Tuning a minibinder against a bacterial tautomerase

The target is a tautomerase enzyme from Oxalobacteraceae, or possibly one domain of it: MPGIMLKISGRETHDQTVSFADELTSLACSVLNKEASQTMVIIQFVPHEQWFIGRRSLAELGKNSFRLEVTITDETNTKSQKAQFHRDAFELLSRMLGNVHPHSNVHIIDCRATAYGYGGITQEYRYQRAIYAEVKAVAERKVQS

The starting design was this 74-residue minibinder: GFDLPEFLRKLIAMGSAGLQLLKLMIKIAADPNITREEAYKEFDKFIDEFEIEDERKRQQLKDIFDMFADADFN

Here is the predicted structure of the unmutated complex.
């Protein structure tokens, strides 16, 4: 359900693209408690000559960089989970890419549940259905105990 | 007694925050040793951690939690 957009400085390789998609999906699952099957990852490579920090290109700086955007439904992750995600995502991407400019950044985008969705259905509708299903499951367990 | 249809209507209206609150209430209900005071501390922590800053929404969630607490601890 999270939408992940990663921009990476450099040239595309198939193996690197697969590795980034796998690792980011795993991170969203382990830190943000998201479902792997509902995680979308889009990866774009941008030449160093087209990427500027402080008015200098990454080519001039001799550095790599990344821009990670993660879109989630608001009120589904705690501020503690988000803080952990910022740390772990920066560490992961710095390790995978190497020689990373310190201004490489992560942006967690909290969307209103009415403004975010997939398959033509809002997250608000999906969470309302989830509440109903969970209450029924709890009621059935109490009856059986 | 407990008005489950009204409780459910209020909870569903909270959307994503309603689901998170439901999970908290299930956790509290499953803990035989938790006190009412400890439960309300967990509620306050929930409000803070999920960054629910709108006063109206905070009160609506508290009203739901009050219904739960009255049923669970009384």
């Amino acid at each position: 359900m999270p939408g992940i957009m990663l921009k990476i400085s450099g040239r595309e390789t198939h193996d690197q693209t697969v590795s980034f998609a796998d690792e980011l999906t795993s991170l969203a699952c382990s830190v943000l408690n998201k479902e792997a099957s509902q995680t979308m990852v889009i990866i774009q490579f941008v030449p160093h000559e087209q990427w500027f920090i402080g008015r200098r290109s990454l080519a001039e700086l001799g550095k790599n960089s990344f821009r990670l955007e993660v879109t989630i439904t608001d009120e589904t992750n705690t501020k503690s989970q988000k803080a952990q995600f910022h740390r772990d995502a920066f560490e992961l991407l710095s390790r995978m890419l190497g020689n990373v400019h310190p201004h490489s950044n992560v942006h967690i985008i909290d969307c209103r549940a009415t403004a975010y969705g997939y398959g033509g259905i809002t997250q608000e509708y999906r969470y309302q259905r989830a509440i109903y299903a969970e209450v029924k499951a709890v009621a059935e367990r109490k009856v059986q105990s | 007694g407990f008005d489950l249809p009204e409780f459910l209507r209020k909870l569903i209206a909270m959307g994503s925050a309603g689901l998170q609150l439901l999970k908290l209430m299930i956790k509290i209900a499953a803990d035989p040793n938790i006190t009412r005071e400890e439960a309300y501390k967990e509620f306050d922590k929930f409000i803070d951690e999920f960054e629910i800053e709108d006063e109206r929404k905070r009160q609506q969630l508290k009203d739901i939690f009050d219904m739960f607490a009255d049923a669970d601890f009384n």

All structures and binding outcomes here came from computation, and none was measured.

The first mutant was E49N/I52G. E49, in the binder's third helix, lay against the target's T78 and K79, formed a backbone hydrogen bond with K79, and hydrogen-bonded to S80. I52, in the following loop, only grazed the target's E75. The mutant came out far behind the starting design in the prediction. No reliable binding pose emerged, so there were no new contacts to read. Asparagine and glycine both favor helices less than the residues they replaced, and either may have unsettled this stretch.

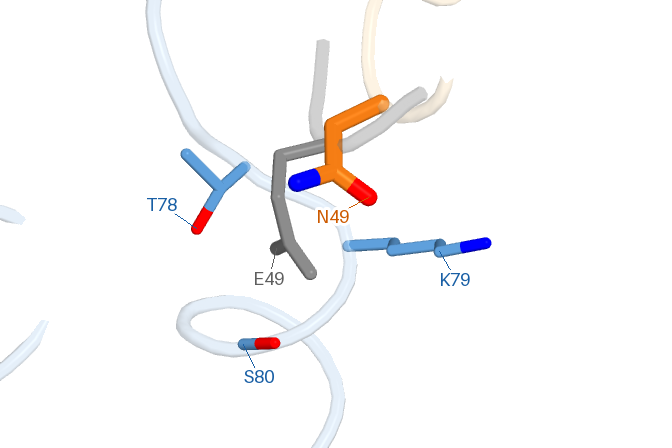
E49N laid onto the earlier design's pose near target residues T78, K79 and S80, with the old side chain in gray, the new one in orange and the target in blue. The close-ups each come from a single predicted structure, whose polar contacts are dashed; the description keeps to bonds found in a majority of the models.

L19V/E49A paired a different substitution at 49 with one in the binder's second helix, where L19 rested on the target's Y127, A130 and I131. It underperformed in silico. V19 no longer reached A130, and the binder's I26 lost the target's E134. A49 kept T78 and the backbone bond to K79 but gave up the bonds to S80. Both side chains had become shorter, and this mutant alone could not show which mattered.

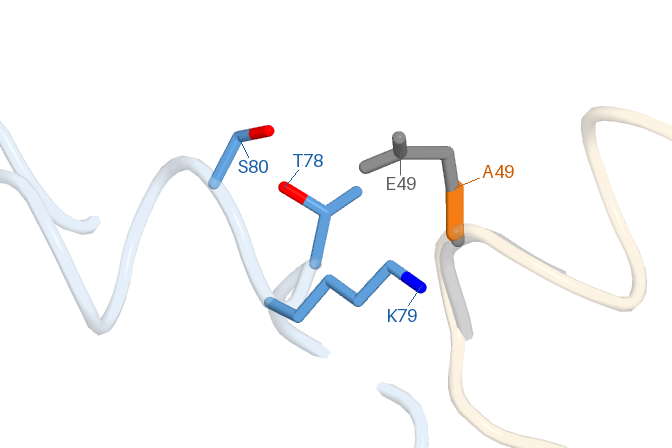
E49A beside target residues T78, K79 and S80.

In Q20Y/E49Q, the glutamate facing T78 through S80 became its neutral amide, and the binder's Q20, which just brushed the target's E75 and T76, became aromatic. The prediction put this mutant about level with the running best, still the starting design. Y20 settled against T76, while Q49 retained T78, the K79 backbone bond and hydrogen bonding to S80. Unless the substitutions offset each other, the charge at 49 was dispensable.

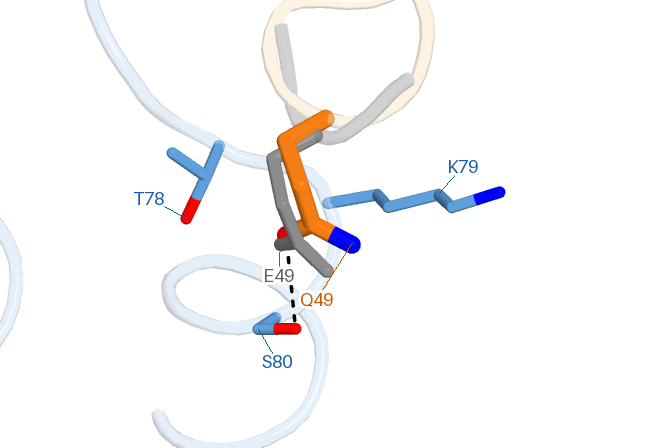
E49Q with target residues T78, K79 and S80.

L11M/L19M replaced two binder leucines that met the target's I131: L11 from the first helix, and L19, which also touched Y127 and A130. Predicted binding was essentially unchanged. Each methionine kept its leucine's partners, suggesting that a flexible nonpolar side chain of similar size could cover this surface equally well.

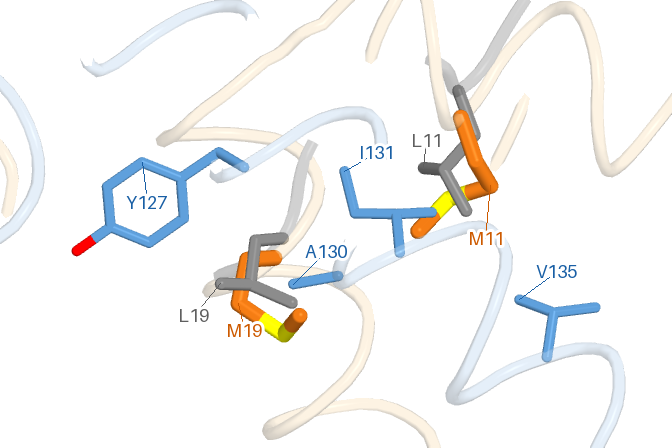
L19M and L11M near target residues Y127, A130, I131 and V135.

Next came E49A alone, trimming the side chain that reached the target's K79 and S80. It tied with the running best in silico. Alanine again preserved the T78 contact and the backbone bond to K79 while losing S80. The bonds to S80 therefore seemed to add little, which pointed to L19V as the likely liability in the earlier pair.

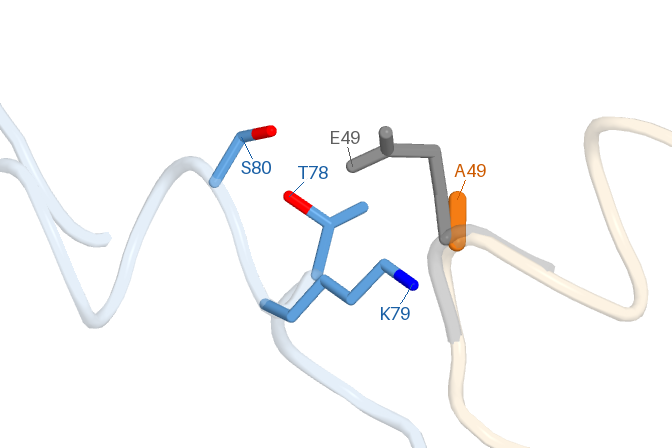
E49A and target residues T78, K79 and S80.

L22P changed a leucine within the binder's second helix that sat against the target's I131, E134 and V135. It was predicted to destabilize the complex severely. P22 made no lasting contact with the target. Proline lacks the backbone NH needed for hydrogen bonding inside a helix, so it probably distorted the helix as well as removing leucine's nonpolar bulk.

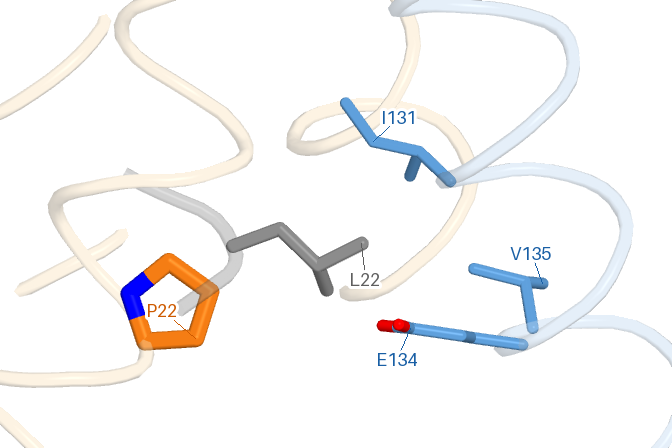
L22P near target residues I131, E134 and V135.

L8F/E51R altered separate parts of the interface. L8, in the binder's first helix, touched the target's Y132 and V135. The loop residue E51 leaned on the target's K79 and formed a salt bridge with K82, although it also sat near the negative D110. The mutant underperformed by a wide margin in silico. F8 touched only V135, which the binder's L22 now missed. R51 lost the salt bridge and brought positive charge close to K79. An ill-fitting ring and charge repulsion were both plausible causes.

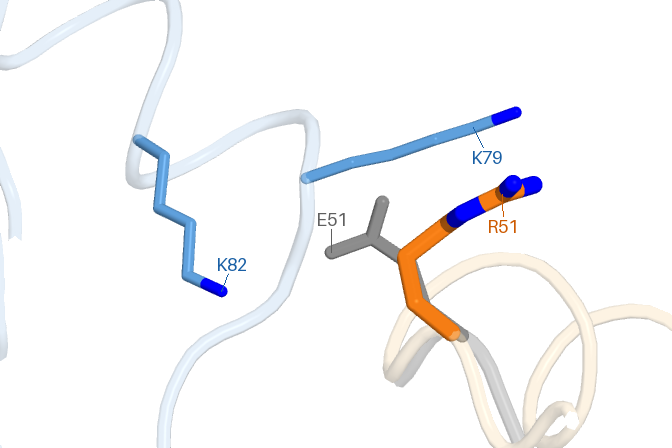
E51R beside target residues K79 and K82.

S16E changed a serine at the start of the binder's second helix. It had hydrogen-bonded to the target's E75 and the backbone of D74, and rested on Y127. This mutant came out behind in the prediction. E16 touched E75, T76 and Y127 without those hydrogen bonds. Elsewhere, the binder's L8 lost Y132, A17 lost E75 and L19 lost A130. A longer, negative side chain probably suited this acidic target loop poorly and nudged the binder out of place.

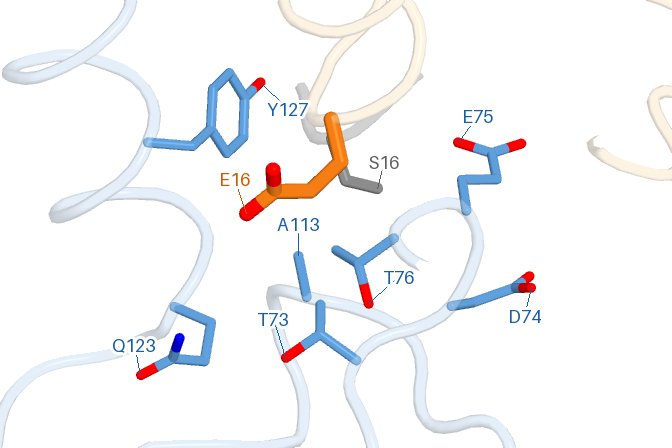
S16E among target residues including D74, E75, T76 and Y127.

F50M removed the ring from a residue in the binder's third helix that lay along the target's loop at E75, T76, N77 and T78. The substitution was predicted to destabilize the complex. Methionine touched the same residues, so the contacts alone did not explain the loss. A broad, rigid ring may fit this loop more closely than a flexible chain.

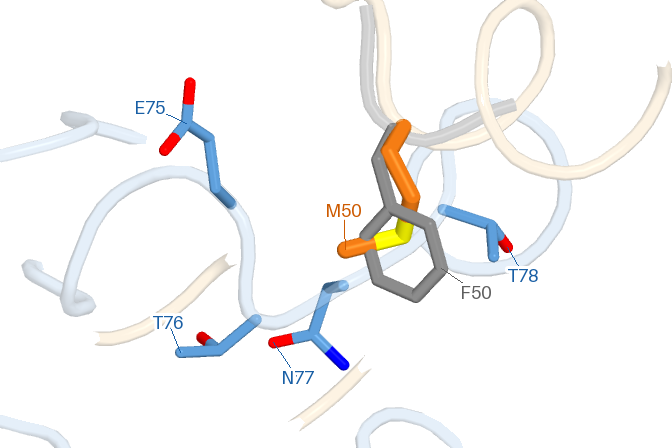
F50M along target residues E75, T76, N77 and T78.

L11A/E51W shrank the binder leucine on the target's I131 and put a large aromatic in place of K82's salt-bridge partner. It fell far behind the running best in the prediction. A11 had no persistent target contact, and W51 touched K79 with no salt bridge. The binder's L4 picked up V135, but L8 lost Y132, I12 lost its packing against Q128, and L19 lost A130. Either substitution could have contributed to this apparent loosening.

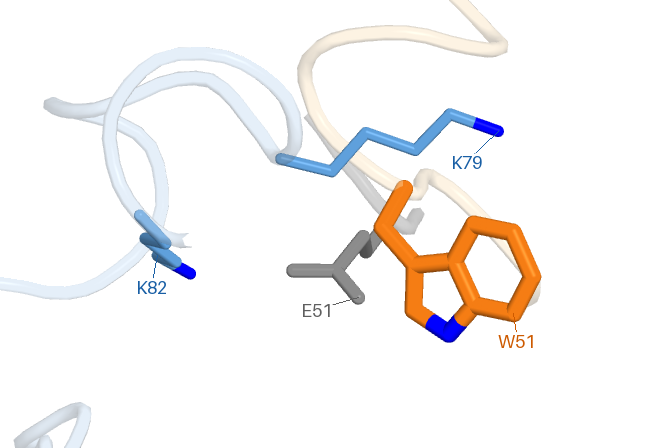
E51W near target residues K79 and K82.

L8F/E51W placed aromatics at the binder positions that had held the target's Y132 and V135, and K79 and K82. In silico, it underperformed badly. As before, F8 missed Y132, L22 slipped off V135, and W51 kept only K79. Every mutant that changed E51 had lost the K82 salt bridge and fared much worse, which suggested that the bridge mattered. Each also carried a first-helix substitution, however, so the case was not settled.

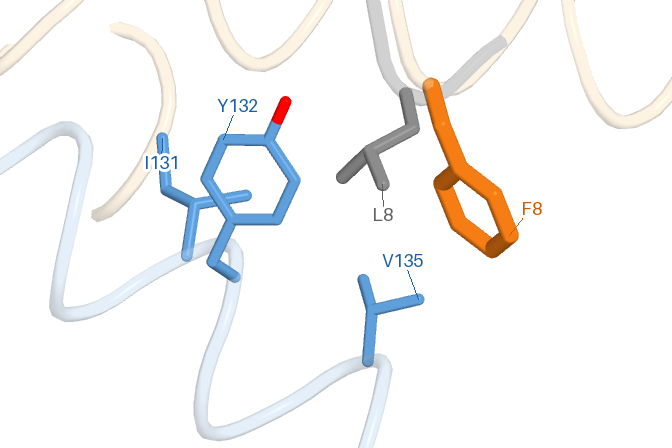
L8F facing target residues I131, Y132 and V135.

L19E/I26F changed the binder's second helix at the leucine on the target's Y127, A130 and I131, and at the isoleucine against E134. The pair was predicted to destabilize the complex. E19 lost A130, as valine had, while F26 touched V138 instead of E134. Placing a charge against a largely nonpolar patch was a likely cost, though the ring at 26 may have shared the blame.

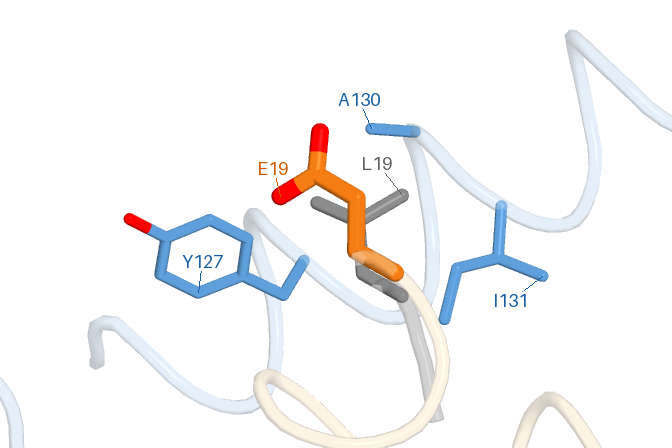
L19E with target residues Y127, A130 and I131.

I12V/F50Y made two conservative substitutions. I12, in the binder's first helix, touched the target's Q128 and I131 and hydrogen-bonded to Q128 through its backbone, while F50 lined the loop from E75 to T78. The mutant outperformed the starting design in silico and became the running best, with both substitutions carried forward. V12 kept isoleucine's contacts and added Y132. Y50 had the same partners as phenylalanine, with no new hydrogen bond evident. Valine may have let the helix sit closer, or tyrosine may have suited the polar loop better, but their effects were not separated.

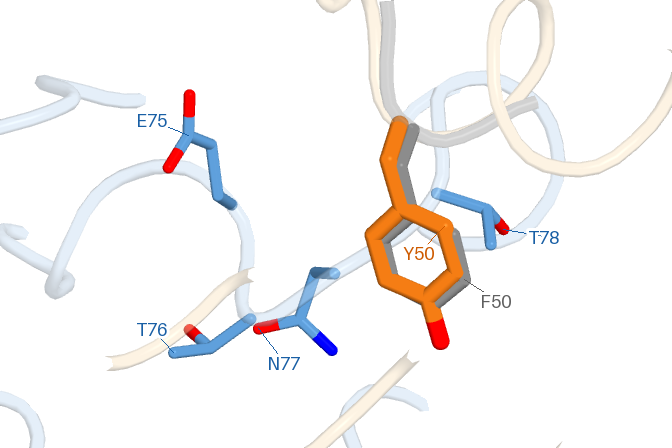
F50Y along target residues E75, T76, N77 and T78.

On that background, A17Y/L19S enlarged the binder alanine next to the target's E75 and made the leucine on Y127, A130 and I131 small and polar. It came out far behind in the prediction, and no dependable pose was found. Tyrosine may have crowded the target's loop, serine may have left the nonpolar patch uncovered, or both.

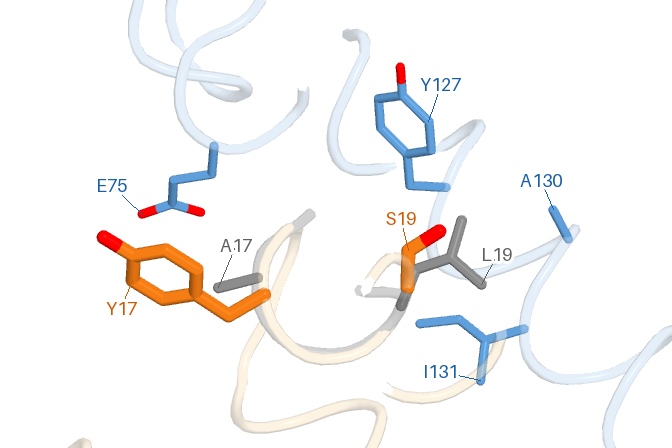
L19S and A17Y near target residues E75, Y127, A130 and I131.

S16P returned to the binder's serine, which in the running best hydrogen-bonded to the backbone of the target's D74 and touched E75 and Y127. It was predicted to stabilize the complex and was carried forward into the new running best. P16 gave up the hydrogen bond but nestled against T73, E75, T76, A113 and Y127, and the binder's K57 now also packed against its salt-bridge partner E75. The compact, uncharged ring probably filled this niche better than serine, without glutamate's repulsion. Proline is also well tolerated at the start of a helix, unlike the interior site at 22.

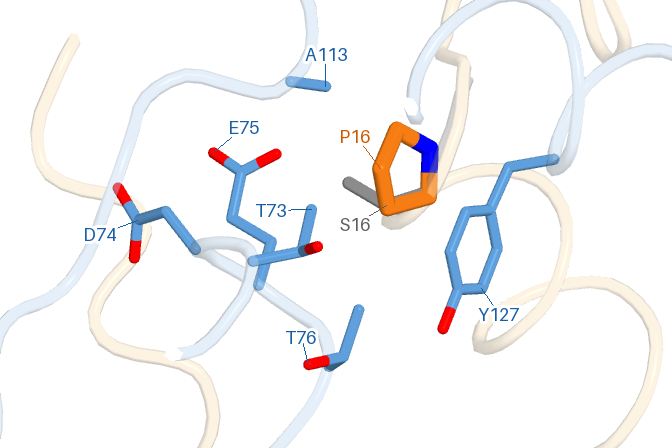
S16P among target residues T73, D74, E75, T76, A113 and Y127.

V12Q/E42M replaced the valine on the target's Q128, I131 and Y132, along with a glutamate in the binder's third helix that had no regular target contact. It neither outperformed nor underperformed the running best in silico. Q12 kept Q128 and I131 and hydrogen-bonded to the backbone of Q128, but lost Y132 and the bond from its own backbone. M42 stayed clear of the target. The binder's L4 gained V135 and L8 gained I131, while K57 lost its packing on E75. These shifts may have roughly cancelled.

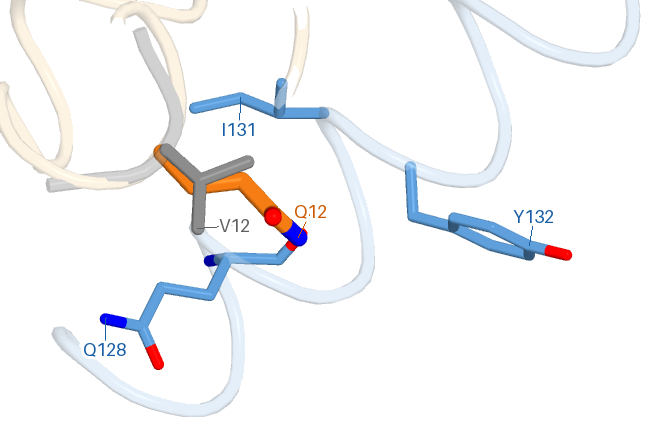
V12Q beside target residues Q128, I131 and Y132.

V12Q/M14Y made the same exchange at the valine on Q128, I131 and Y132, and also changed the binder's M14, a first-helix residue with no sustained target contact. This mutant came out behind in the prediction. Q12 lost Y132 but hydrogen-bonded to Q128 both through its own backbone and to the target's. Again L8 gained I131 and K57 lost its packing on E75. Y14 stayed off the target, and the contacts offered no clear explanation.

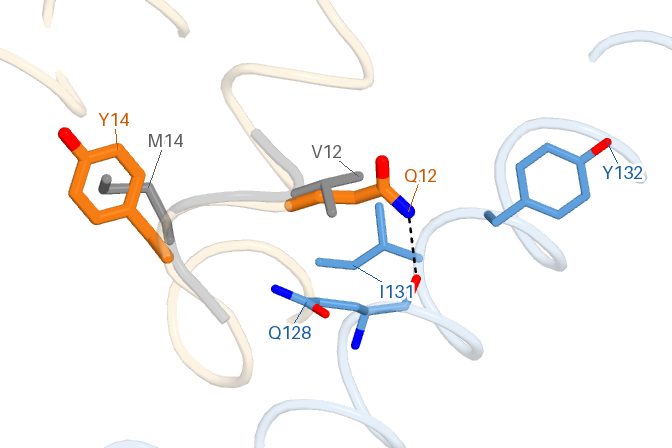
V12Q and M14Y, with target residues Q128, I131 and Y132.

V12Q was then made alone, again replacing the valine on the target's Q128, I131 and Y132. It finished about even with the running best in the prediction and was not kept. Its contacts matched those of V12Q/E42M. Position 12 thus appeared to accept a polar residue, and M14Y was the likely source of the previous loss, perhaps through an effect on the binder's own fold.

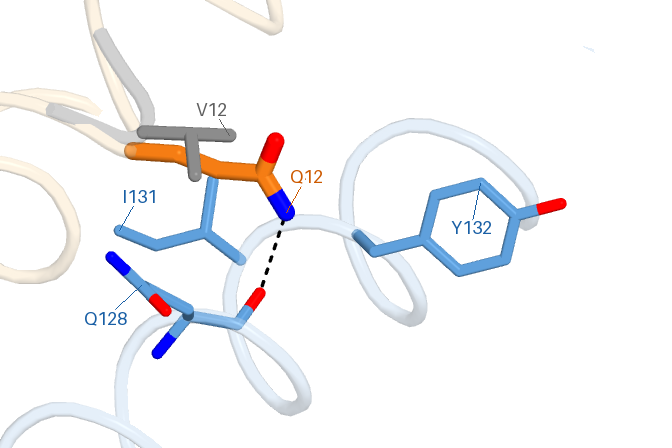
V12Q facing target residues Q128, I131 and Y132.

The best design overall carried I12V/S16P/F50Y. It came out far ahead of the starting design in the prediction, with a confidently modelled interface.

Its sequence was: GFDLPEFLRKLVAMGPAGLQLLKLMIKIAADPNITREEAYKEFDKFIDEYEIEDERKRQQLKDIFDMFADADFN

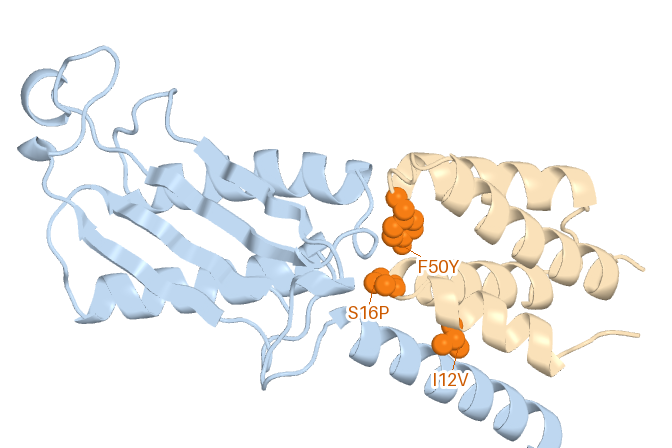
The final complex, with the target in pale blue, the binder in pale orange and the side chains that differ from the start as orange spheres.

For this target, the predictions favor covering the helix from Y127 to V138 with medium-sized nonpolar side chains at binder positions 8, 11, 19, 22 and 26. Leucine served at the first four and isoleucine at 26, and methionine was tolerated at 11 and 19. Position 12 was more permissive, with valine and glutamine about equal. Proline within the second helix should be avoided. Shorter or charged residues at 19, alanine at 11 and phenylalanine at 8 or 26 also look risky, though each was tested only in a pair.

Along the target's stretch from T73 to K82, the predictions favor a compact, uncharged residue at binder position 16, with proline best and glutamate unfavorable, and an aromatic ring at 50 over methionine. Position 49 appears to contribute mainly through its backbone bond to K79, so glutamate, glutamine and alanine all fit. The acidic D48 and E51 opposite the target's K79 and K82, and the basic K57 opposite E75, seem worth keeping, although none was tested alone. Even residues off the interface call for care, as tyrosine at 14 appeared to weaken predicted binding without touching the target.